A tyrosine flanked by hydrophobic, polar and acidic residues marked the mostly helical binding site on the target, an RNA polymerase sigma-70 region 4 domain-containing protein. The binder was an antibody Fv, numbered sequentially along each chain. All structures and binding effects described here came from computation rather than experiment.

Target sequence: MGIKQELKDLKNLNNLIKVMESENMIEIVEDLTKRKNETIAKIYNLNDSELIEIMLLRHFDGLTWDEISSKTGFSKSKLMTLNKRAMDKLKS

Starting Fv: VH: EVQLVQSGAEVKKPGSSVKVSCKASGGSLSDYANSWVRQAPGQGLEWMGGISPKYGLINYAQKFQGRVTITADESTSTAYMELSSLRSEDTAVYYCARGPLFLYGRDLNFHSWGQGTLVTVSS VL: NFMLTQPHSVSESPGKTVTISCTRSSGSIGNMDDYWYQQRPGSAPTTVIYRNSERASGVPDRFSGSIDSSSNSASLTISGLKTEDEADYYCQSEEGSSGIVVFGGGTKLTVL

In silico complex, binder last:
Amino acid sequence: MGIKQELKDLKNLNNLIKVMESENMIEIVEDLTKRKNETIAKIYNLNDSELIEIMLLRHFDGLTWDEISSKTGFSKSKLMTLNKRAMDKLKS
Amino acid sequence: EVQLVQSGAEVKKPGSSVKVSCKASGGSLSDYANSWVRQAPGQGLEWMGGISPKYGLINYAQKFQGRVTITADESTSTAYMELSSLRSEDTAVYYCARGPLFLYGRDLNFHSWGQGTLVTVSS
Amino acid sequence: NFMLTQPHSVSESPGKTVTISCTRSSGSIGNMDDYWYQQRPGSAPTTVIYRNSERASGVPDRFSGSIDSSSNSASLTISGLKTEDEADYYCQSEEGSSGIVVFGGGTKLTVL
């Protein structure tokens, strides 16, 4: 599975974990949590605080670029530059 | 401003466990990360581990892996650290520290340290 | 894993400037943002610098943090030294991929 799809799935994966926890589906929760943690670990492997933060806000929290700009104070131009750097590093 | 209040000092025997609590007053629900740092008498700061409740991430220093358990109760804004199989060299002041998950935000209330919890391990 | 190396002690006269170094053994300094903490005897640490160079709330502007890529080090600089600046100072950095946080060994600042 490619990194672009893993990032796309991340927010929905977190929501699914919450549902399966409420259903006491222990083995499924463990498997989904491992998958979530693996994607988050790839984000942290960027080893750059700005890149990590915008990737988590974008893909885990599901914020729009306008919302991220408002929250961080980064211009949308800076966000697009950071996004390109993050995606280039994640694909390699 | 967030204040972190830790549980009181403890005297423990070797081989037992200790659980230290760290309660935050006020602040955002899930915008914080919690770390546990200890300091043996006359020594420097040593990171033990931390938890980011929003992401469900828990990380431990290799030295403590297998002996430390870090948890958080978001409903009470309380973090916990449990250290098992205590030894005399575990005698230290245990600090909790809390910082924002999002360092580039407009909220500049950063980095609080608890008052410390002395744990003495003696036979 | 990596280490952060600080001098054991530094001293300087009131009104002067001191710089405390923090050298990272592996991985690039500053990318995961470095922190500086002050600890007075008998007290919990307090945060002085976050994000390499940003002062925490209430910290005087005579405290500054910087990064030097060529020596792979962070520095805490205190100008206009006051006797109240006597404390232990710790740097902190991390490794994002492992989530490991490391403190430097600490530096005792004496103001003579």

In the starting model, heavy-chain CDR-H2 covered target Ile40, Tyr44, Leu56 and Phe60, while CDR-H3 gathered around target Glu53. Light-chain CDR-L1 and CDR-L3 engaged the target stretch from Asn45 to Ile52. Each variant was built on and compared with the baseline, the best design up to that point.

Heavy-chain Gly56Phe + Gly105Leu with light-chain Met32Ser made predicted affinity fall sharply. The two glycines, in CDR-H2 and CDR-H3, had only grazed the target, whereas Met32 in CDR-L1 had rested against target Asn47, Asp48 and Ile52. The variant could not be placed reliably on the target, and the loss could not be assigned to one mutation.

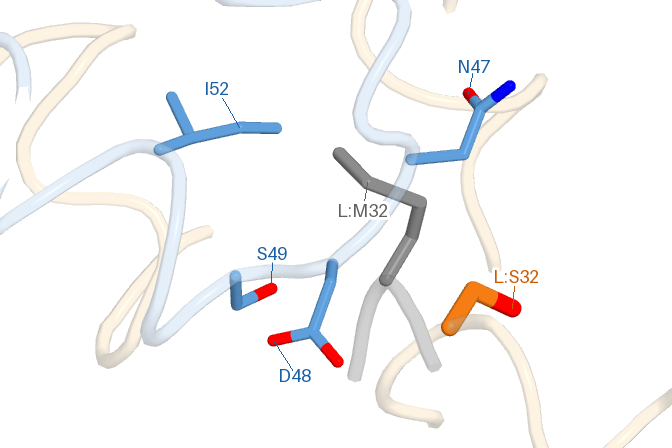
Light-chain Met32Ser overlaid on the baseline pose, with the old side chain in gray, the new one in orange and target Asn47, Asp48, Ser49 and Ile52 in blue. Throughout, dashed lines are the polar contacts of just the one model drawn; the text goes by what most predictions agree on, which may be fewer bonds.

With heavy-chain Leu101Lys and light-chain Asn31Thr + Asp33Leu, predicted affinity fell steeply. Leu101 in CDR-H3 had made no lasting contact, but both CDR-L1 residues had hydrogen-bonded to target Ser49, Asn31 backbone to backbone. A leucine side chain cannot accept a hydrogen bond as aspartate does, which may have contributed, although no dependable bound structure emerged.

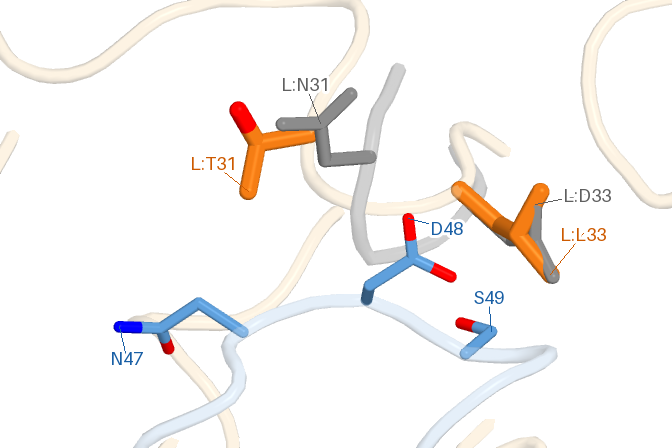
Light-chain Asn31Thr + Asp33Leu overlaid on the baseline pose beside target Asn47, Asp48 and Ser49.

Light-chain Met32Gln alone produced a large fall in predicted affinity and left the binding mode uncertain. Glutamine is about as long as methionine but ends in a polar amide. The position therefore seemed to need a nonpolar surface against target Ile52 and the adjoining loop.

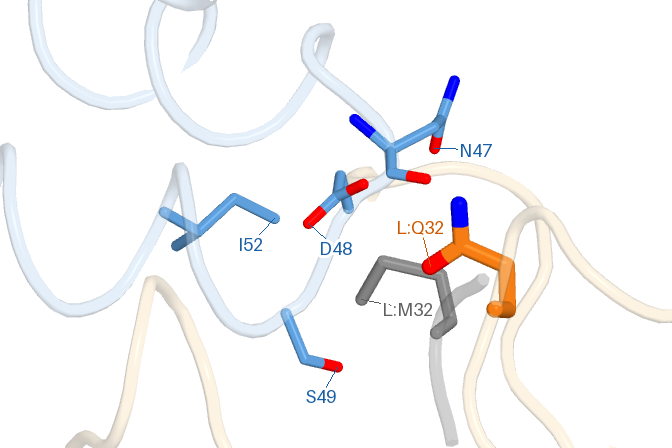
Light-chain Met32Gln superimposed on the baseline pose, with target Asn47, Asp48, Ser49 and Ile52.

After light-chain Gly99Gln, in CDR-L3, predicted affinity rose. The glycine had no persistent partner, whereas glutamine reached target Tyr44, whose ring offers a broad surface for a long side chain. This contact plausibly outweighed the packing that heavy-chain Tyr104 lost with target Ser49, Glu50 and Phe74. The variant became the baseline.

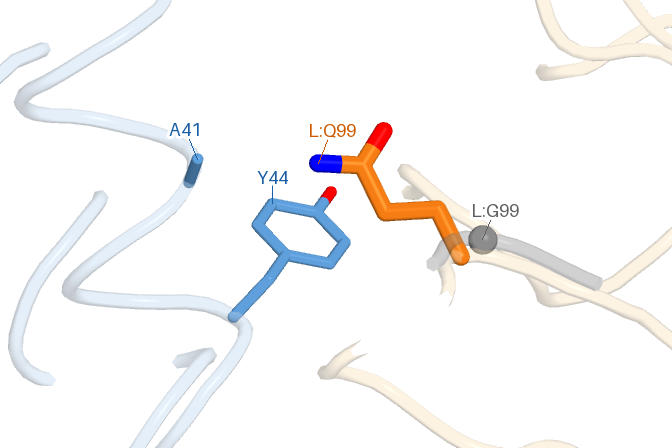
Light-chain Gly99Gln beside target Ala41 and Tyr44.

When heavy-chain Tyr55Phe was introduced into CDR-H2, predicted affinity fell. Phenylalanine kept the backbone hydrogen bond to target Lys36 and the packing against Leu56 and Phe60, and also reached Ile40. Heavy-chain Tyr104 gained contacts with target Leu57 and Asp61 as well, so the contacts did not explain the cost of removing the hydroxyl.

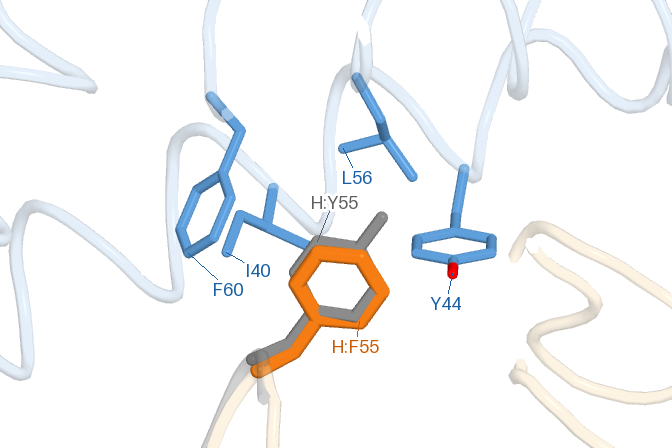
Heavy-chain Tyr55Phe among target Ile40, Tyr44, Leu56 and Phe60.

Heavy-chain Tyr55Leu + Leu57Ile + Phe102Tyr gave a rise in predicted affinity. Leu55 preserved the tyrosine's contacts and added target Ile40 and Tyr44, suggesting that a branched aliphatic side chain fitted this hydrophobic patch well. Ile57 stayed against target Ile40 and Tyr102 against target Tyr44, while heavy-chain Tyr104 picked up target Leu57. The individual contributions were not separated, and all three mutations entered the baseline.

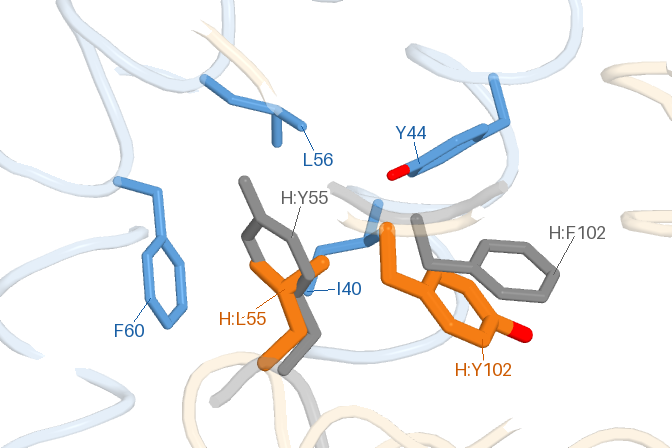
Heavy-chain Tyr55Leu + Phe102Tyr with target Ile40, Tyr44, Leu56 and Phe60.

For light-chain Asn52Asp, in CDR-L2, predicted affinity fell markedly. Neither residue made steady contact with the target. However, light-chain Asp33 lost its packing and backbone hydrogen bond with target Ser49, forming a different hydrogen bond to it instead. Added negative charge may have been unfavorable near an acidic part of the target, though this explanation was indirect.

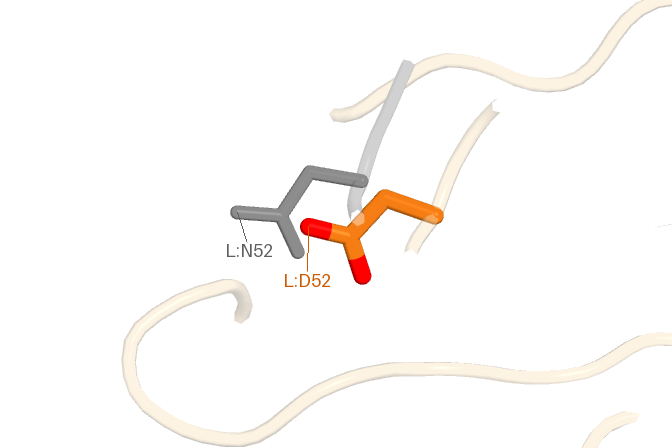
Light-chain Asn52Asp, with no target residue near enough to be drawn.

Light-chain Asn31Tyr caused predicted affinity to fall far below the baseline, and no reliable complex was obtained. Asn31 had bonded to target Ser49 through the backbone, as tyrosine could in principle also do. The bulky ring may instead have disturbed the CDR-L1 shape or the close approach that this bond required.

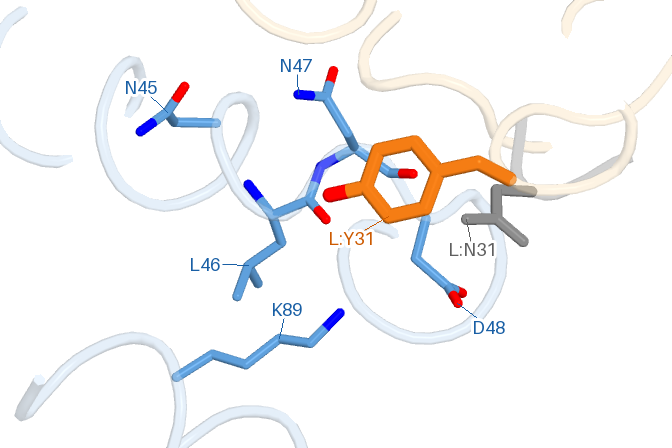
Light-chain Asn31Tyr overlaid on the baseline pose near target Asn45, Leu46, Asn47, Asp48 and Lys89.

Heavy-chain Tyr102Phe was combined with light-chain Asp33Leu + Ser97Thr, and predicted affinity fell substantially. Phe102 still lay against target Tyr44. Leu33 touched target Ser49 but lacked the backbone hydrogen bond, and Thr97 in CDR-L3 traded a backbone bond to target Asn47 for a hydrogen bond to Asn45. Heavy-chain Ile57 also left target Ile40. Weaker backbone anchoring was a possible cause, despite a new bond from light-chain Glu95 to target Asn47.

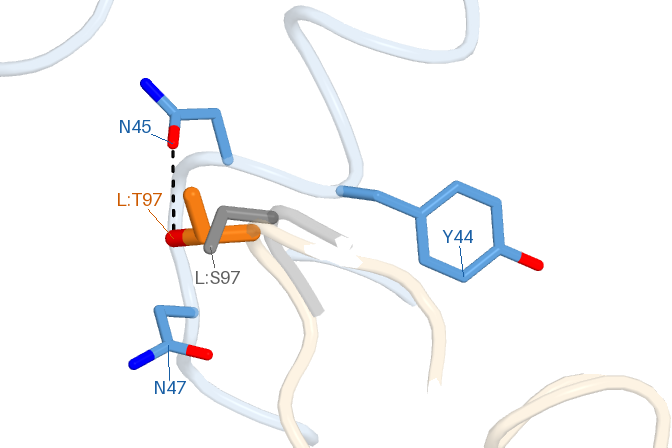
Light-chain Ser97Thr next to target Tyr44, Asn45 and Asn47.

With light-chain Met32Gly, predicted affinity fell sharply. Removing the side chain abolished packing with target Asn47, Asp48 and Ile52, and the neighboring light-chain Asn31 and Asp33 both lost their hold on target Ser49. Together with the serine and glutamine variants, this suggested that methionine seated the surrounding CDR-L1 segment for hydrogen bonding.

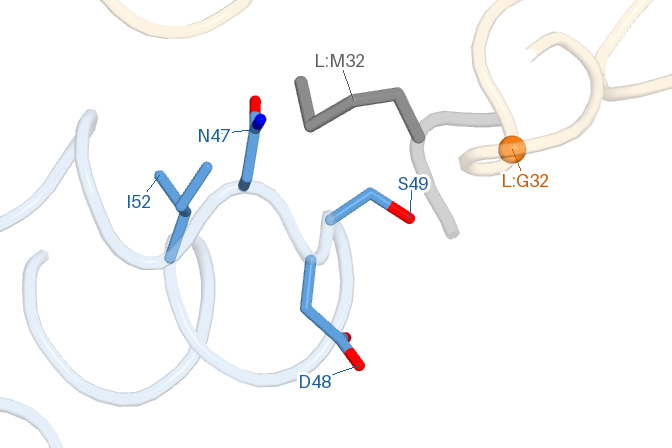
Light-chain Met32Gly facing target Asn47, Asp48, Ser49 and Ile52.

Heavy-chain Leu55Phe led to a steep fall in predicted affinity. The ring retained contact with target Ile40, Leu56 and Phe60, and the backbone still bonded to Lys36, but contact with Tyr44 disappeared. This single mutation showed a clear preference for leucine over phenylalanine. Since both are hydrophobic, side-chain shape was the likelier reason.

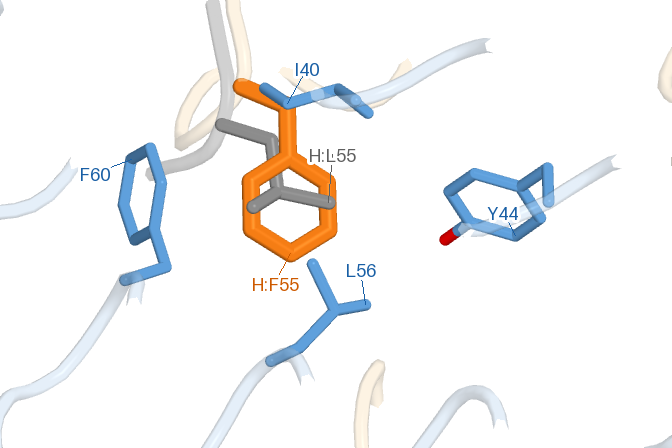
Heavy-chain Leu55Phe surrounded by target Ile40, Tyr44, Leu56 and Phe60.

In the variant carrying heavy-chain Gly105Trp and light-chain Asn31Arg + Gly96Ile, predicted affinity fell heavily. The original residues had made backbone hydrogen bonds to target Glu53, Ser49 and Asn47, respectively. Glycine permits tight turns and close approach, so large replacements may have obstructed these bonds, but the modelled complex was too uncertain to confirm this.

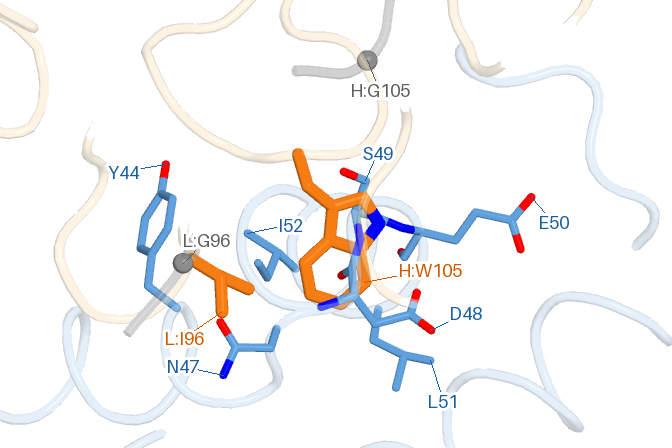
Heavy-chain Gly105Trp and light-chain Gly96Ile overlaid on the baseline pose, with target Tyr44 and Asn47 through Ile52.

Heavy-chain Tyr104Asn with light-chain Glu95Asn + Gly96Asn brought a large fall in predicted affinity. From CDR-H3, Tyr104 had lain across target Glu53, Leu56, Leu57 and Asp61 and hydrogen-bonded to Asp61; the shorter asparagine kept none of this. In CDR-L3, Asn96 contacted target Asn47, while Asn95 had no stable partner. Light-chain Asp33 and Ser97 also lost contacts with target Ser49 and Asn45, respectively, so both chains may have contributed.

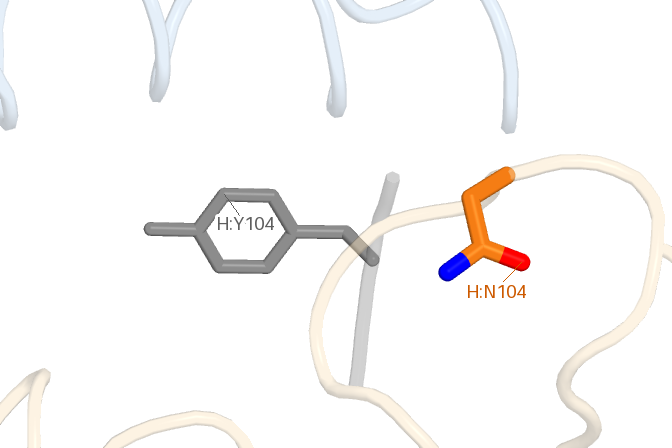
Heavy-chain Tyr104Asn, with the baseline binder overlaid on the new pose and no target residue close enough to show.

On introduction of heavy-chain Leu108Arg and light-chain Asn31Arg + Ser97Arg, predicted affinity fell strongly. Arg108 in CDR-H3, like the leucine, made no steady contact. Arg31 and Arg97 formed salt bridges with target Glu53 and Glu50, respectively, but the Fv shifted and lost backbone hydrogen bonds to target Ser49 and Asn47. Pairing with the target's acidic residues apparently did not compensate for the original fit.

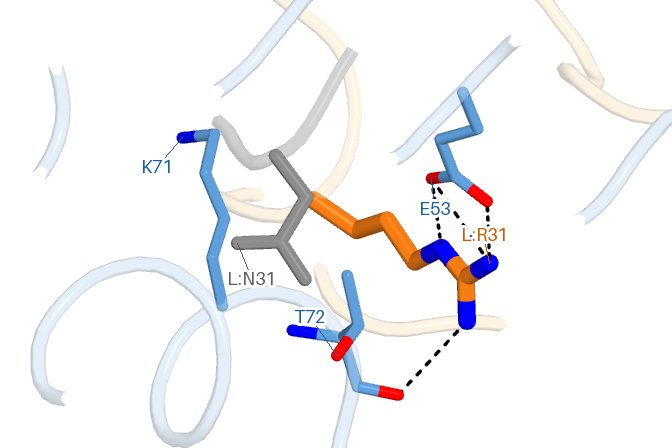
Light-chain Asn31Arg near target Glu53, Lys71 and Thr72, with the baseline binder overlaid on the new pose.

With heavy-chain Gly56Gln + Ile58Val and light-chain Ala56Pro, predicted affinity rose. The CDR-H2 glycine had only skimmed target Lys36 and Asn37. Glutamine extended to target Asn14 and Lys18, hydrogen-bonding to Asn14 and, through its backbone, to Lys36. Heavy-chain Ile57 moved from target Ile40 to Asn37, and light-chain Arg51 gained a salt bridge with target Glu53. Gln56 offered the most visible explanation, but indirect effects of the noncontacting Val58 in CDR-H2 and Pro56 in CDR-L2 could not be excluded. All three were carried into the baseline.

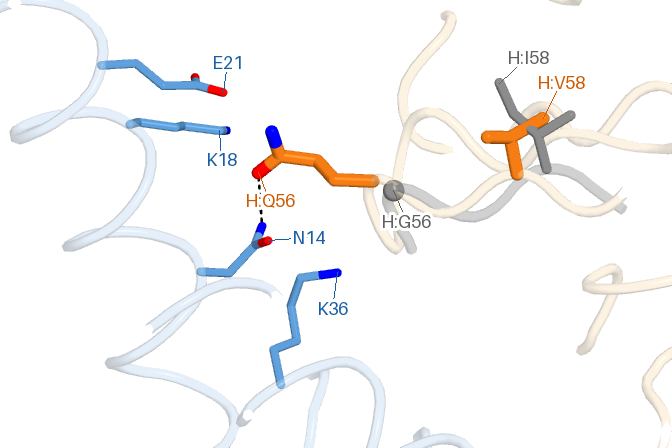
Heavy-chain Gly56Gln + Ile58Val with target Asn14, Lys18, Glu21 and Lys36.

Heavy-chain Tyr102Gln + Gly105Ala with light-chain Gly96Ala made predicted affinity fall considerably. Gln102 still touched target Tyr44, and Ala96 kept its backbone bond to target Asn47 while adding contact with Tyr44. Ala105, however, lost the backbone bond to target Glu53, and heavy-chain Gln56 lost its bond to target Lys36. The result was consistent with a need for glycine at heavy-chain position 105, although that position was never mutated alone.

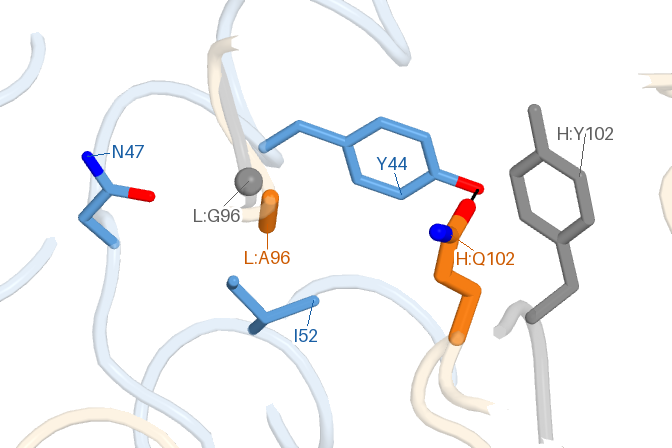
Light-chain Gly96Ala and heavy-chain Tyr102Gln near target Tyr44, Asn47 and Ile52.

For light-chain Gly96His, predicted affinity fell sharply. Histidine retained the backbone bond to target Asn47, packed against Asn47, Ser49 and Ile52, and hydrogen-bonded to Ser49. Elsewhere, heavy-chain Gln56 lost its backbone bond to target Lys36, and heavy-chain Arg106 its salt bridge with target Glu50. Bulk in CDR-L3 may thus have gained local contacts at the expense of the wider interface.

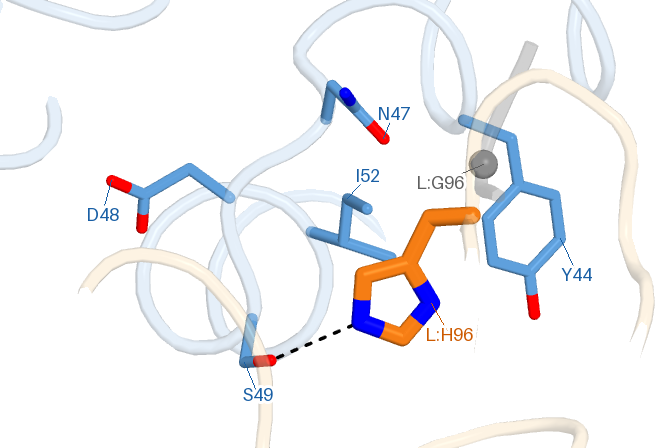
Light-chain Gly96His beside target Tyr44, Asn47, Asp48, Ser49 and Ile52.

Heavy-chain Tyr102Ile + Tyr104Phe was paired with light-chain Gly96Ala, and predicted affinity fell. Ile102 and Ala96 both touched target Tyr44, and Ala96 still bonded to target Asn47. Phe104, unable to hydrogen-bond to target Asp61, only brushed Leu56, suggesting that the tyrosine hydroxyl had held the ring in place. Heavy-chain Gln56 again lost its bond to target Lys36, and the effects of the three mutations remained unresolved.

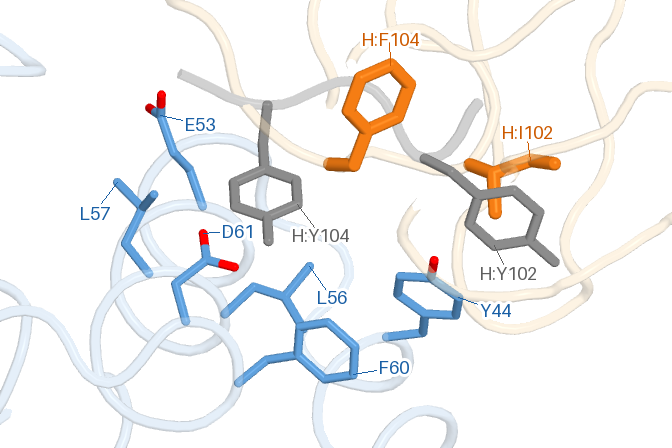
Heavy-chain Tyr102Ile + Tyr104Phe with target Tyr44, Glu53, Leu56, Leu57, Phe60 and Asp61.

The best design overall combined heavy-chain Tyr55Leu + Gly56Gln + Leu57Ile + Ile58Val + Phe102Tyr with light-chain Ala56Pro + Gly99Gln. Its predicted affinity was far above that of the starting Fv, and its interface was modelled with confidence.

Final Fv: VH: EVQLVQSGAEVKKPGSSVKVSCKASGGSLSDYANSWVRQAPGQGLEWMGGISPKLQIVNYAQKFQGRVTITADESTSTAYMELSSLRSEDTAVYYCARGPLYLYGRDLNFHSWGQGTLVTVSS VL: NFMLTQPHSVSESPGKTVTISCTRSSGSIGNMDDYWYQQRPGSAPTTVIYRNSERPSGVPDRFSGSIDSSSNSASLTISGLKTEDEADYYCQSEEGSSQIVVFGGGTKLTVL

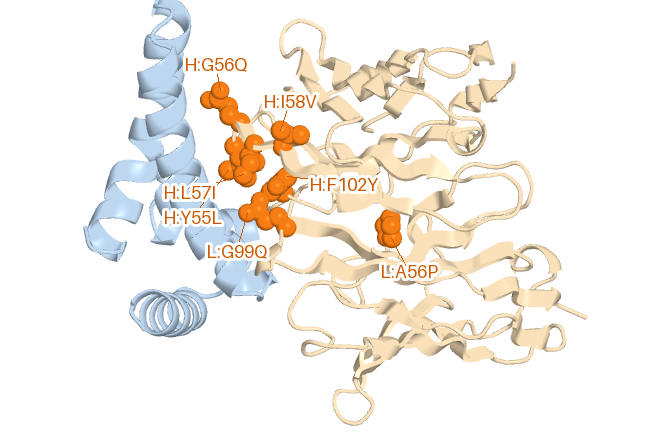
The whole final complex, with the target in pale blue, the binder in pale orange and side chains that differ from the start as orange spheres.

On the heavy-chain side, the predictions favored an aliphatic leucine at position 55 against target Ile40 and Phe60, and a long polar glutamine at 56 reaching target Asn14 and Lys18. In CDR-H3, the preferred design placed Tyr102 on target Tyr44 and Tyr104 along the helix bearing target Asp61, with Gly105 bonded to target Glu53. Heavy-chain Lys54, Arg106 and Asp107 supplied charges complementary to target Asp61, Glu50 and Lys71, respectively. Of these positions, only 55 was tested in isolation.

On the light-chain side, the predictions favored a long nonpolar methionine at position 32 against target Ile52, a glutamine at 99 reaching target Tyr44, and glycine at 96. Light-chain Asn31, Asp33, Gly96 and Ser97 held target Ser49 and Asn47 through backbone hydrogen bonds. The changes to avoid were phenylalanine at heavy-chain 55, small or polar residues at light-chain 32, bulk at light-chain 31 or 96, and aspartate at light-chain 52. Overall, predicted affinity rose when new contacts were added around an intact interface, whereas extra salt bridges or packing did not rescue variants that displaced its backbone hydrogen bonds.